# A minibinder for a pyridoxamine 5'-phosphate oxidase N-terminal domain-containing protein

The target was a bacterial pyridoxamine 5'-phosphate oxidase N-terminal domain-containing protein.

Target sequence: MAKVETQLSKELAGVLQGQTVVFLSAVEPESKQIYSTALSWVYAIDERTIRFAIDSKSDFVKIIDQDPRVVLNFIGLETSYSISGEAAVKVRKTEELTLKMALIEVKVKELRDIMFYGGKIVQEPAFVKTYKPELVKQLDDEIRGALH

Starting binder sequence: STPAERRRARQRARRRRLRQFLRQLLPELADEIDAEADLADADDRRAVAAGDDEWDGDLLSDFASELFERHGYRI

Predicted starting complex, target first:
């Protein structure tokens, strides 16, 4: 049975510390088109606050300005989650980072375990960045610092 | 060193990291990336030669953002 929560547990906040692929979805308000993308720089800041970084010229910046409703989806803790929330653009373009990023904050409204009955995730996805480990660390540290 | 010299040093370090990142991410575009990085380096050199301590151009970052947004390369 899917239970609706309004806060992240400590365990679930631990899943969202930059190591999990998170899918972002939002509705463009004029066309009503649903857009979706995958993110890696996603951090749970506290039980009700998630922050993420995207390219400063991403269409999601404009979409969020017009309609703040977003959904975040990810796999973790042997199951699948959906977070509905309201997003706000906190920084439109970073000036001191290697990449020019938009920094976006989501306030959690609903958290749901959305796994179908009779299903369990037995191997959670992992990803690697495909550039040199030194650059991975540099970029991740910069962006994590900017988001906290 | 002066504040302007320190700012330029940070800018050059950032530009080198960005060039390496783009080349590793999109090796098929290496020639275009190198050309844009060369333009950014030339812009830097022009500002130095002109004594423009207020220069803050960032051509390679502008190219990177354009590349990601308009050509569908996501980060």
């Amino acid at each position: 049975m899917a239970k609706v929560e309004t806060q992240l547990s400590k365990e679930l906040a631990g899943v969202l510390q930059g190591q999990t692929v998170v899918f972002l979805s939002a509705v463009e308000p004029e066309s009503k088109q649903i857009y979706s993308t995958a993110l890696s720089w996603v951090y749970a800041i506290d039980e009700r606050t998630i922050r993420f970084a995207i390219d400063s010229k991403s269409d999601f910046v404009k979409i969020i300005d017009q309609d703040p409703r977003v959904v975040l989806n990810f796999i973790g803790l042997e199951t699948s989650y959906s977070i509905s929330g309201e997003a706000a653009v906190k920084v439109r373009k970073t000036e001191e980072l290697t990449l020019k990023m938009a920094l976006i904050e989501v306030k959690v409204k609903e958290l749901r375990d959305i796994m179908f009955y009779g299903g369990k995730i037995v191997q959670e996805p992992a990803f690697v960045k495909t550039y040199k480990p030194e650059l991975v660390k540099q970029l991740d540290d910069e962006i994590r610092g900017a988001l906290h | 060193s002066t504040p302007a010299e320190r700012r330029r040093a940070r800018q050059r370090a950032r530009r080198r990291r960005l060039r390496q990142f783009l080349r590793q991410l999109l090796p098929e575009l290496a020639d275009e990336i190198d050309a844009e990085a060369d333009l950014a380096d030339a812009d830097d050199r022009r500002a130095v030669a002109a004594g423009d301590d207020e220069w803050d151009g960032d051509l390679l970052s502008d190219f990177a953002s354009e590349l990601f947004e308009r050509h569908g390369y996501r980060i």

Every structure and effect on binding described here was predicted by computer, and none was measured.

## The binder's tail, helix 3 and the middle of helix 1

We began with Y73I, in the binder's C-terminal tail, and its predicted effect was positive. Neither tyrosine nor isoleucine held a steady contact with the target here, so direct contacts did not explain the gain. Elsewhere, binder I75 came to rest against target L99, while binder D58 stopped packing against target K100. Y73I was carried forward.

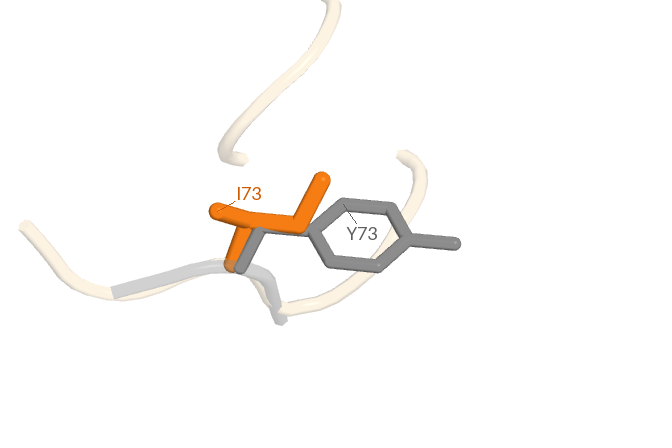
Binder substitution Y73I, with the old side chain in gray and the new one in orange; target residues, blue in the close-ups, are too distant to appear here. The close-ups each come from a single predicted structure, whose polar contacts are dashed; the description keeps to bonds found in a majority of the models.

F21V, in helix 1, had a negative predicted effect. The phenylalanine had lain against a hydrophobic patch formed by target L99, Y131, L135 and L139, and with valine the binder could not be placed reliably. Valine was probably too short to cover that patch, and it is also a poor helix former. F21 stayed.

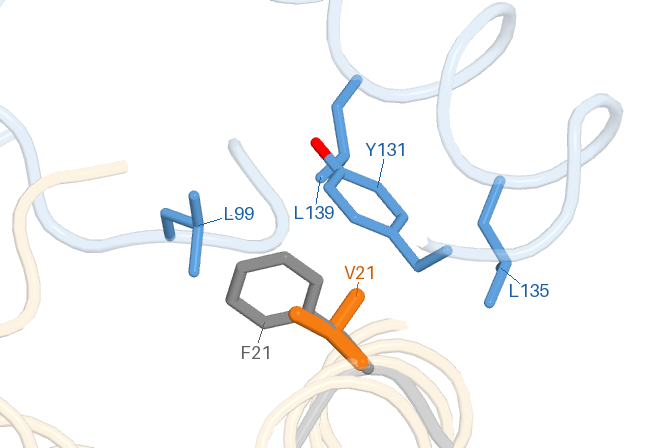
Binder substitution F21V with target L99, Y131, L135 and L139.

For D62N, in helix 3, the predicted effect was neutral. The aspartate's salt bridge to target K93 gave way to a hydrogen bond from asparagine to target K57. The binder shifted, its R7 pairing with target E95 while its R17 let go of target T98 and Q138. Gains and losses may have cancelled, and D62 was kept.

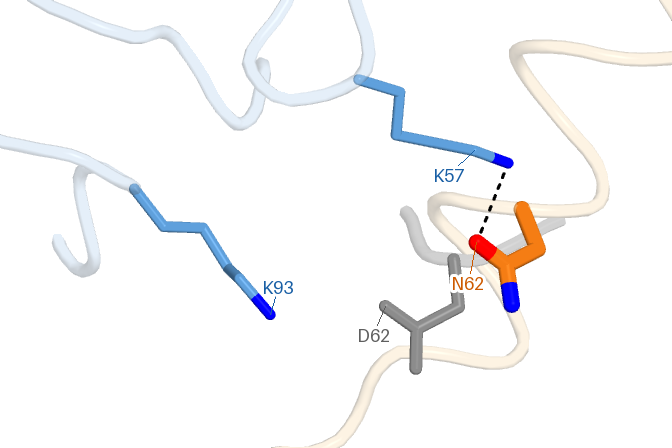
Binder substitution D62N with target K57 and K93.

One turn along, S65D made no appreciable difference to predicted binding. Serine had rested against target K57. Aspartate formed a salt bridge with that lysine but also sat near the like charge of target D55, so repulsion may have offset attraction. The pose moved as well, and the variant was set aside.

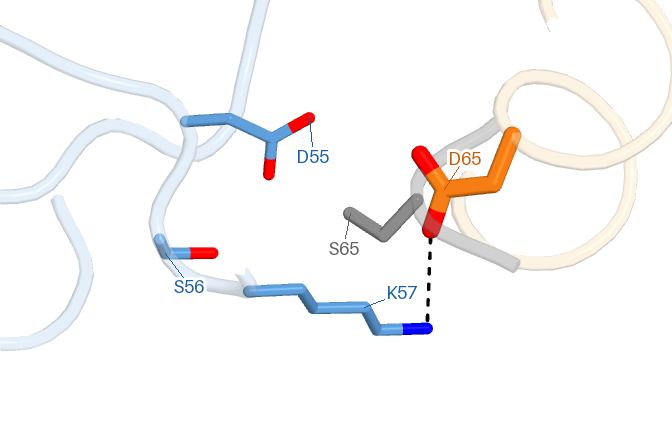
Binder substitution S65D with target D55, S56 and K57.

Back in helix 1, the predicted effect of R17W was strongly negative. Arginine had hydrogen-bonded to target T98, lain against Q138 and formed a salt bridge with E142, whereas tryptophan left the binder's placement uncertain. The T98 and Q138 contacts had also vanished in the neutral variants, so the lost charge or the bulky ring seemed a likelier cause. R17 remained.

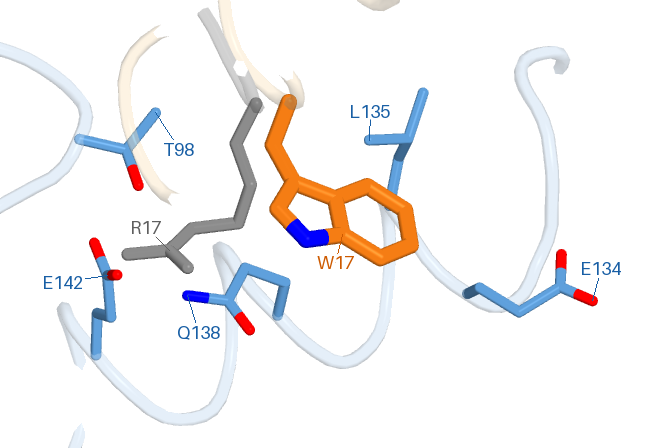
Binder substitution R17W with target T98, Q138, E142 and nearby residues.

I75Q, at the binder's C-terminus, came out neutral in the prediction. Isoleucine had touched target D55, L99 and M101. Glutamine lay against target W41 and L99, and its backbone hydrogen-bonded to target S40 and K129. The binder shifted, again parting its R17 from target T98 and Q138. New hydrogen bonds thus brought no net benefit, and the substitution was dropped.

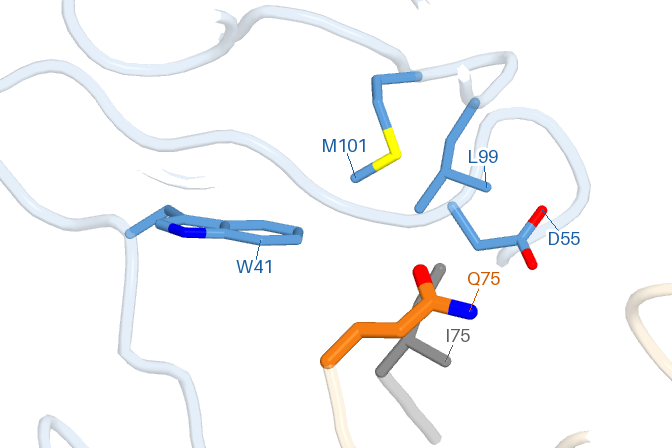
Binder substitution I75Q with target W41, D55, L99 and M101.

At the same position, I75P had a positive predicted effect. Of the isoleucine's partners, proline kept only target L99. In the shifted pose, binder R10 gained a salt bridge to target E95 and binder R14 a hydrogen bond to the backbone of target T98. Similar changes had accompanied glutamine, so the advantage may instead have come from proline stiffening the tail. I75P joined Y73I in the best design so far.

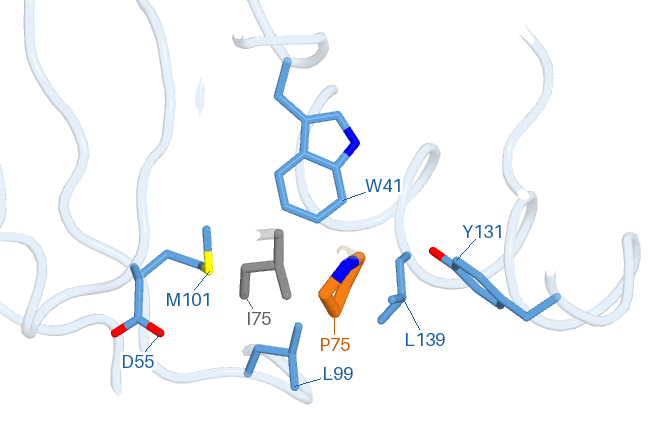
Binder substitution I75P with target W41, D55, L99, M101, Y131 and L139.

## Around target E95 and K100

The predicted effect of R14Q, in helix 1, was positive. Arginine had lain against target E95, L97 and K100, with its charge close to that of the lysine. Glutamine kept the contacts with E95 and K100, along with the hydrogen bond to the backbone of target T98, and probably relieved the repulsion. Binder D56 also gained a salt bridge to target K100, the backbone of binder G57 bonded to the same lysine, and binder D58 paired with target K93. R14Q was carried forward.

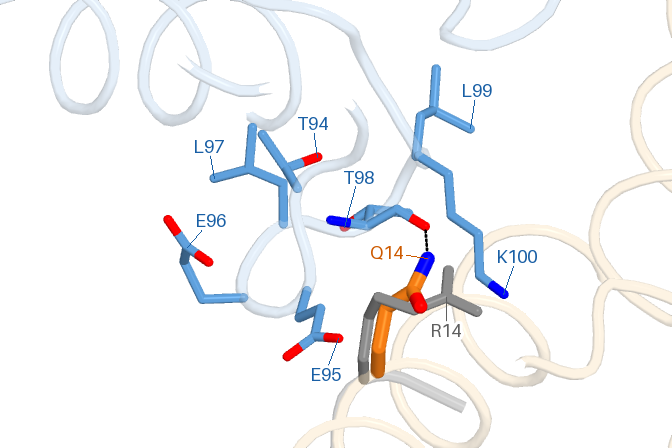
Binder substitution R14Q with target residues T94 to K100.

Changing that glutamine to glutamate, Q14E, gave a negative predicted effect. The side chain left target K100 for E96, and its hydrogen bond moved from the backbone of target T98 to that of E96. Binder D56 and G57 lost their new links to target K100. An acid might seem a natural partner for that lysine, but target E95 and E96 probably made the site unwelcoming to another negative charge. Q14 stayed.

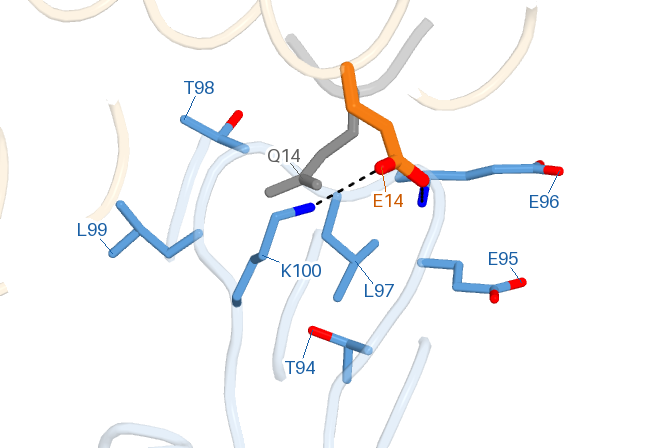
Binder substitution Q14E with target residues T94 to K100.

A turn earlier in the helix, Q11L was positive for predicted binding. Glutamine had only grazed target E95, whereas leucine settled against it, plausibly using the nonpolar stem that even a charged glutamate offers. Leucine also favors helices. Meanwhile, binder D56 exchanged its salt bridge with target K100 for a hydrogen bond from its own backbone. This variant became the best design so far.

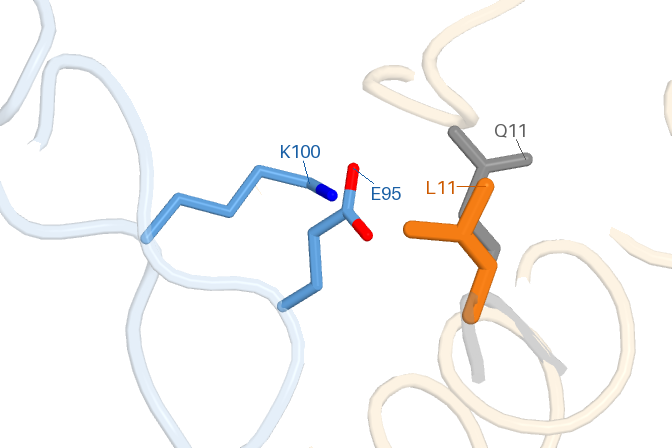
Binder substitution Q11L with target E95 and K100.

In helix 3, D58N had a strongly negative predicted effect. Aspartate had formed salt bridges with target K57, K93 and K100, while asparagine made only glancing contact with K93 and K100. Because these side chains are almost the same size, the result pointed to a need for negative charge among the target's lysines. D58 was retained.

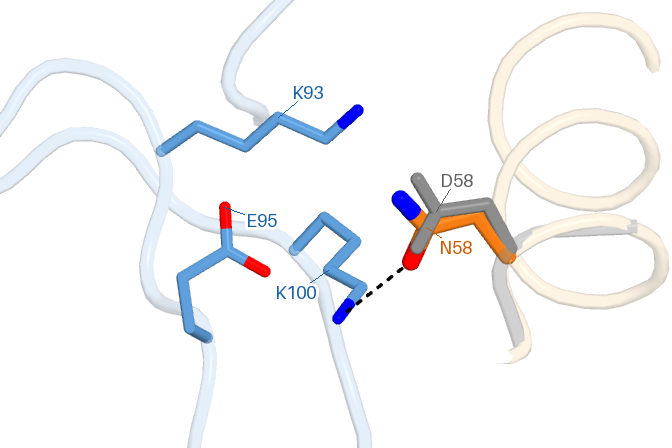
Binder substitution D58N with target K93, E95 and K100, the old binder laid onto the new pose.

## Binder helix 2

D44E produced a positive predicted effect. Neither residue made a lasting contact with the target, so the contacts offered no explanation. Glutamate generally suits a helix better than aspartate and may have steadied the binder's fold. D44E was added to the best design so far.

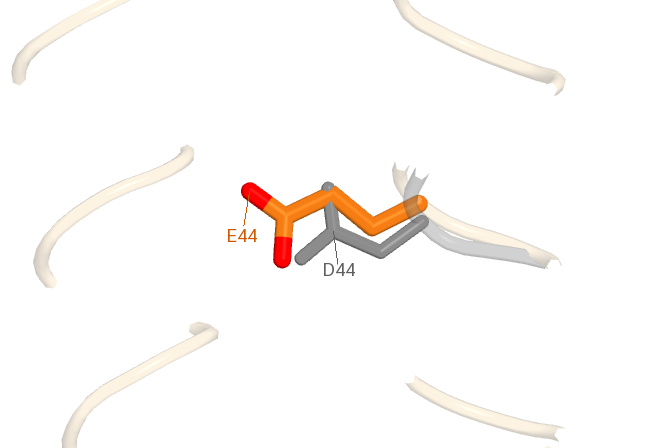
Binder substitution D44E, with no target residue near enough to be drawn.

## Along the face of helix 1

With Q14K, the predicted effect was strongly negative. By now, binder Q14 was hydrogen-bonding to the backbone of target T94 and L97 and to target K100, while resting against E95 and K100. Lysine yielded no dependable placement of the binder. Its side chain cannot accept a hydrogen bond, and it presumably brought positive charge back beside target K100. The variant was discarded.

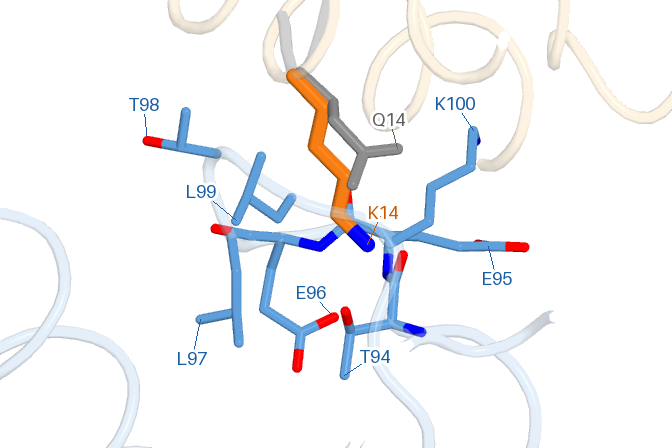
Binder substitution Q14K, laid onto the earlier design's pose, with target residues T94 to K100.

Q14Y had a large negative effect on predicted binding. In place of the glutamine's network with target T94, L97 and K100, there was no trustworthy pose to examine. Being uncharged was evidently not enough: the ring was probably too bulky for this loop and unable to reproduce the amide's hydrogen bonds. Glutamine was kept.

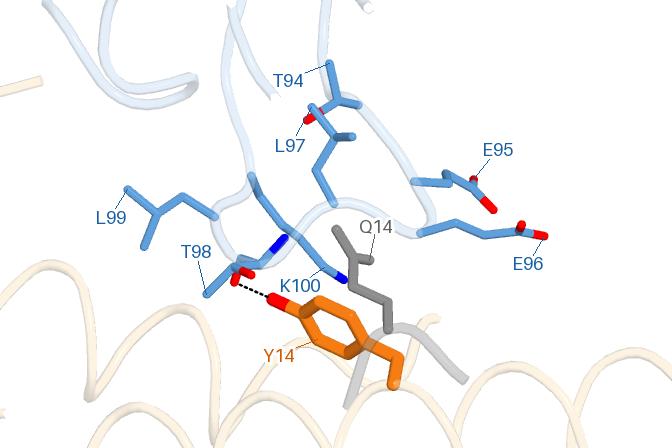
Binder substitution Q14Y with target residues T94 to K100.

Toward the end of the helix, L25Y was strongly negative in the prediction. Leucine had nestled against target Y131 and L135, but tyrosine kept only Y131. This part of the hydrophobic patch seemed to suit a compact aliphatic side chain better than a longer, more polar ring. L25 stayed.

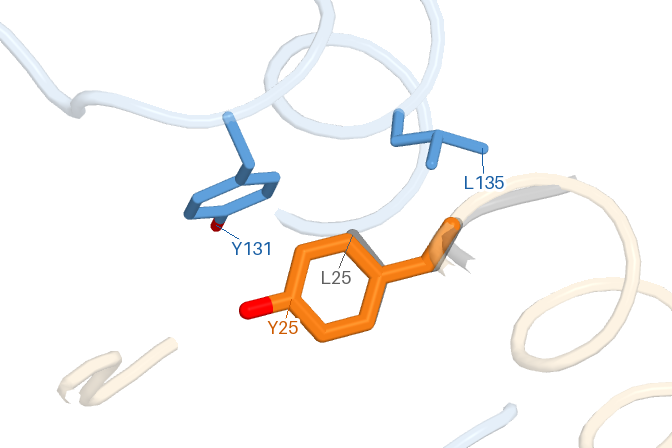
Binder substitution L25Y with target Y131 and L135.

Q14R restored the starting residue, and its predicted effect was strongly negative. Arginine kept the hydrogen bond to the backbone of target T94 and lay against L97 and T98, but it lost the glutamine's hydrogen bonds to L97 and K100. Binder D56 and S61 also lost contacts with target K100. This fitted the idea that a positive charge here disturbed the binder's hold on that lysine, and Q14 remained.

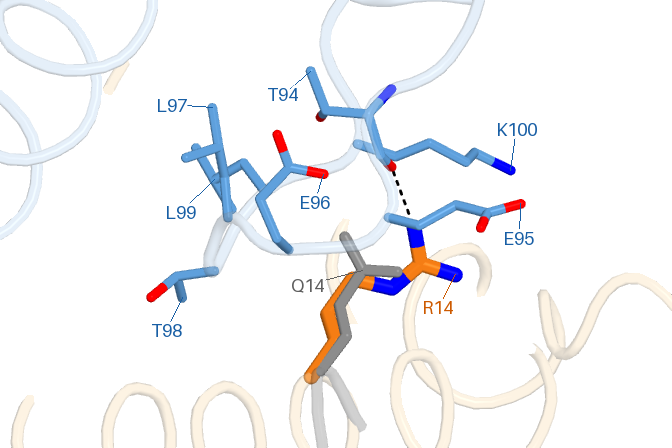
Binder substitution Q14R with target residues T94 to K100.

Q24K left predicted binding essentially unchanged. Like glutamine, lysine rested against target L135 and hydrogen-bonded through its backbone to target K132. Neither contact appeared to need the glutamine's amide. The substitution was not carried forward.

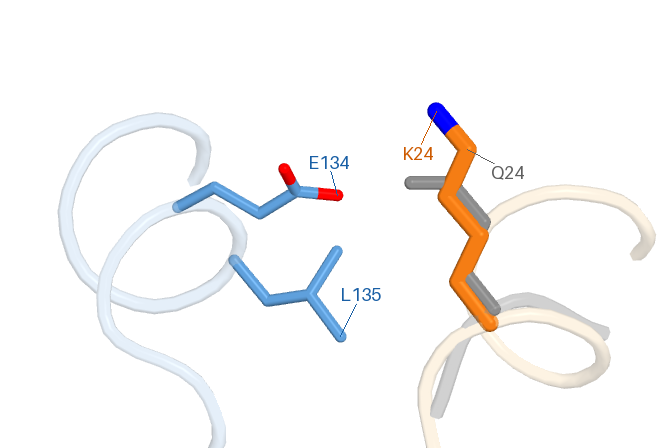
Binder substitution Q24K with target E134 and L135.

Near the start of the helix, R7M had a negative predicted effect. Arginine had lain along target E95 and formed a salt bridge with it, whereas methionine scarcely reached it. Binder R10 gained packing against target E95, and binder Q14 a hydrogen bond to the backbone of target L99, but these apparently did not make up for the lost charge pair. R7 was kept.

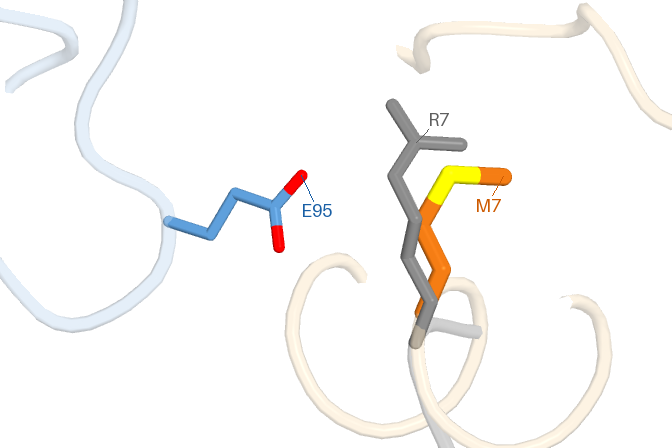
Binder substitution R7M with target E95.

For Q24E, the predicted effect was negative. Glutamate still touched target L135, but the backbone hydrogen bond to target K132 disappeared. Farther away, binder Q14 lost its hydrogen bond to target K100, while binder G57 gained one. Since lysine had been tolerated here, repulsion from nearby target E134 was a possible cause, though the contacts did not establish it. Q24 stayed.

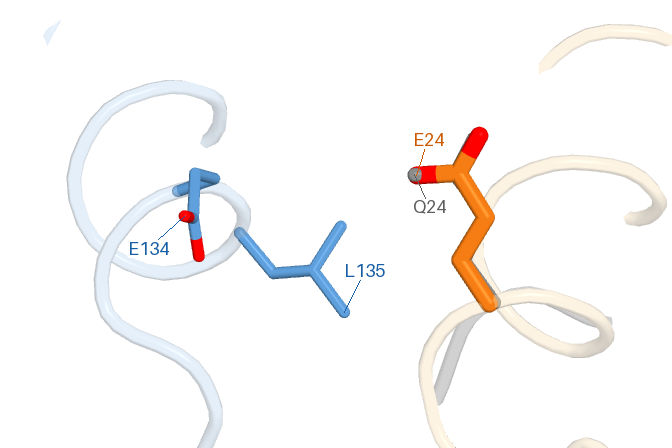
Binder substitution Q24E with target E134 and L135.

## The whole interface

The best design overall carried Q11L, R14Q, D44E, Y73I and I75P. Relative to the start, their combined predicted effect was strongly positive, and the interface was modelled with confidence.

Final binder sequence: STPAERRRARLRAQRRRLRQFLRQLLPELADEIDAEADLADADERRAVAAGDDEWDGDLLSDFASELFERHGIRP

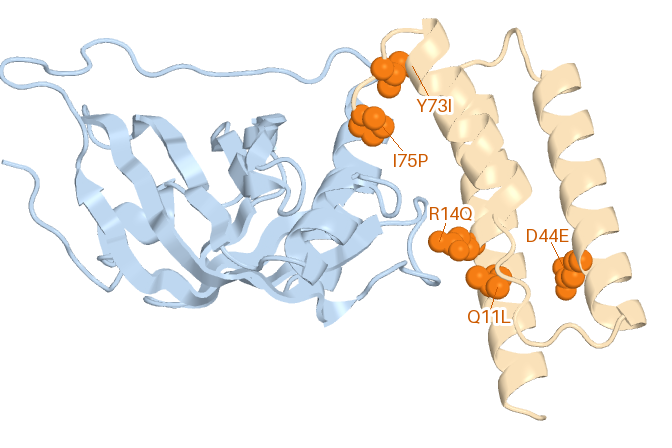
The whole final complex, with the target in pale blue, the binder in pale orange and the side chains that differ from the start as orange spheres.

So what did this target want from a binder? At its loop from K93 to K100, the predictions favored carefully placed charges. Binder R7 and R10 paired with target E95, with L11 packed alongside, while binder D56, D58 and D62 met the target's lysines K57, K93 and K100. The charge at binder position 58 mattered greatly, whereas that at 62 could be given up. At binder position 14, glutamine was preferred to every alternative tried, probably because a neutral amide could bond to the loop's backbone without repelling either target E95 or K100.

At the hydrophobic surface around target L99, Y131, L135 and L139, the predictions favored phenylalanine at binder position 21 and leucine at 25. In the tail they favored I73 and P75, which ended up against target Y131 and L99, respectively. Arginine was preferred to tryptophan at binder position 17, where it finally bonded to the backbone of target E96, and glutamate was preferred to aspartate at 44, away from the interface.

The choices to avoid, according to the predictions, were a charged or aromatic residue at binder position 14, loss of the charge at 7 or 58, a bulky ring at 17 or 25, a small side chain at 21, and an acid at 24.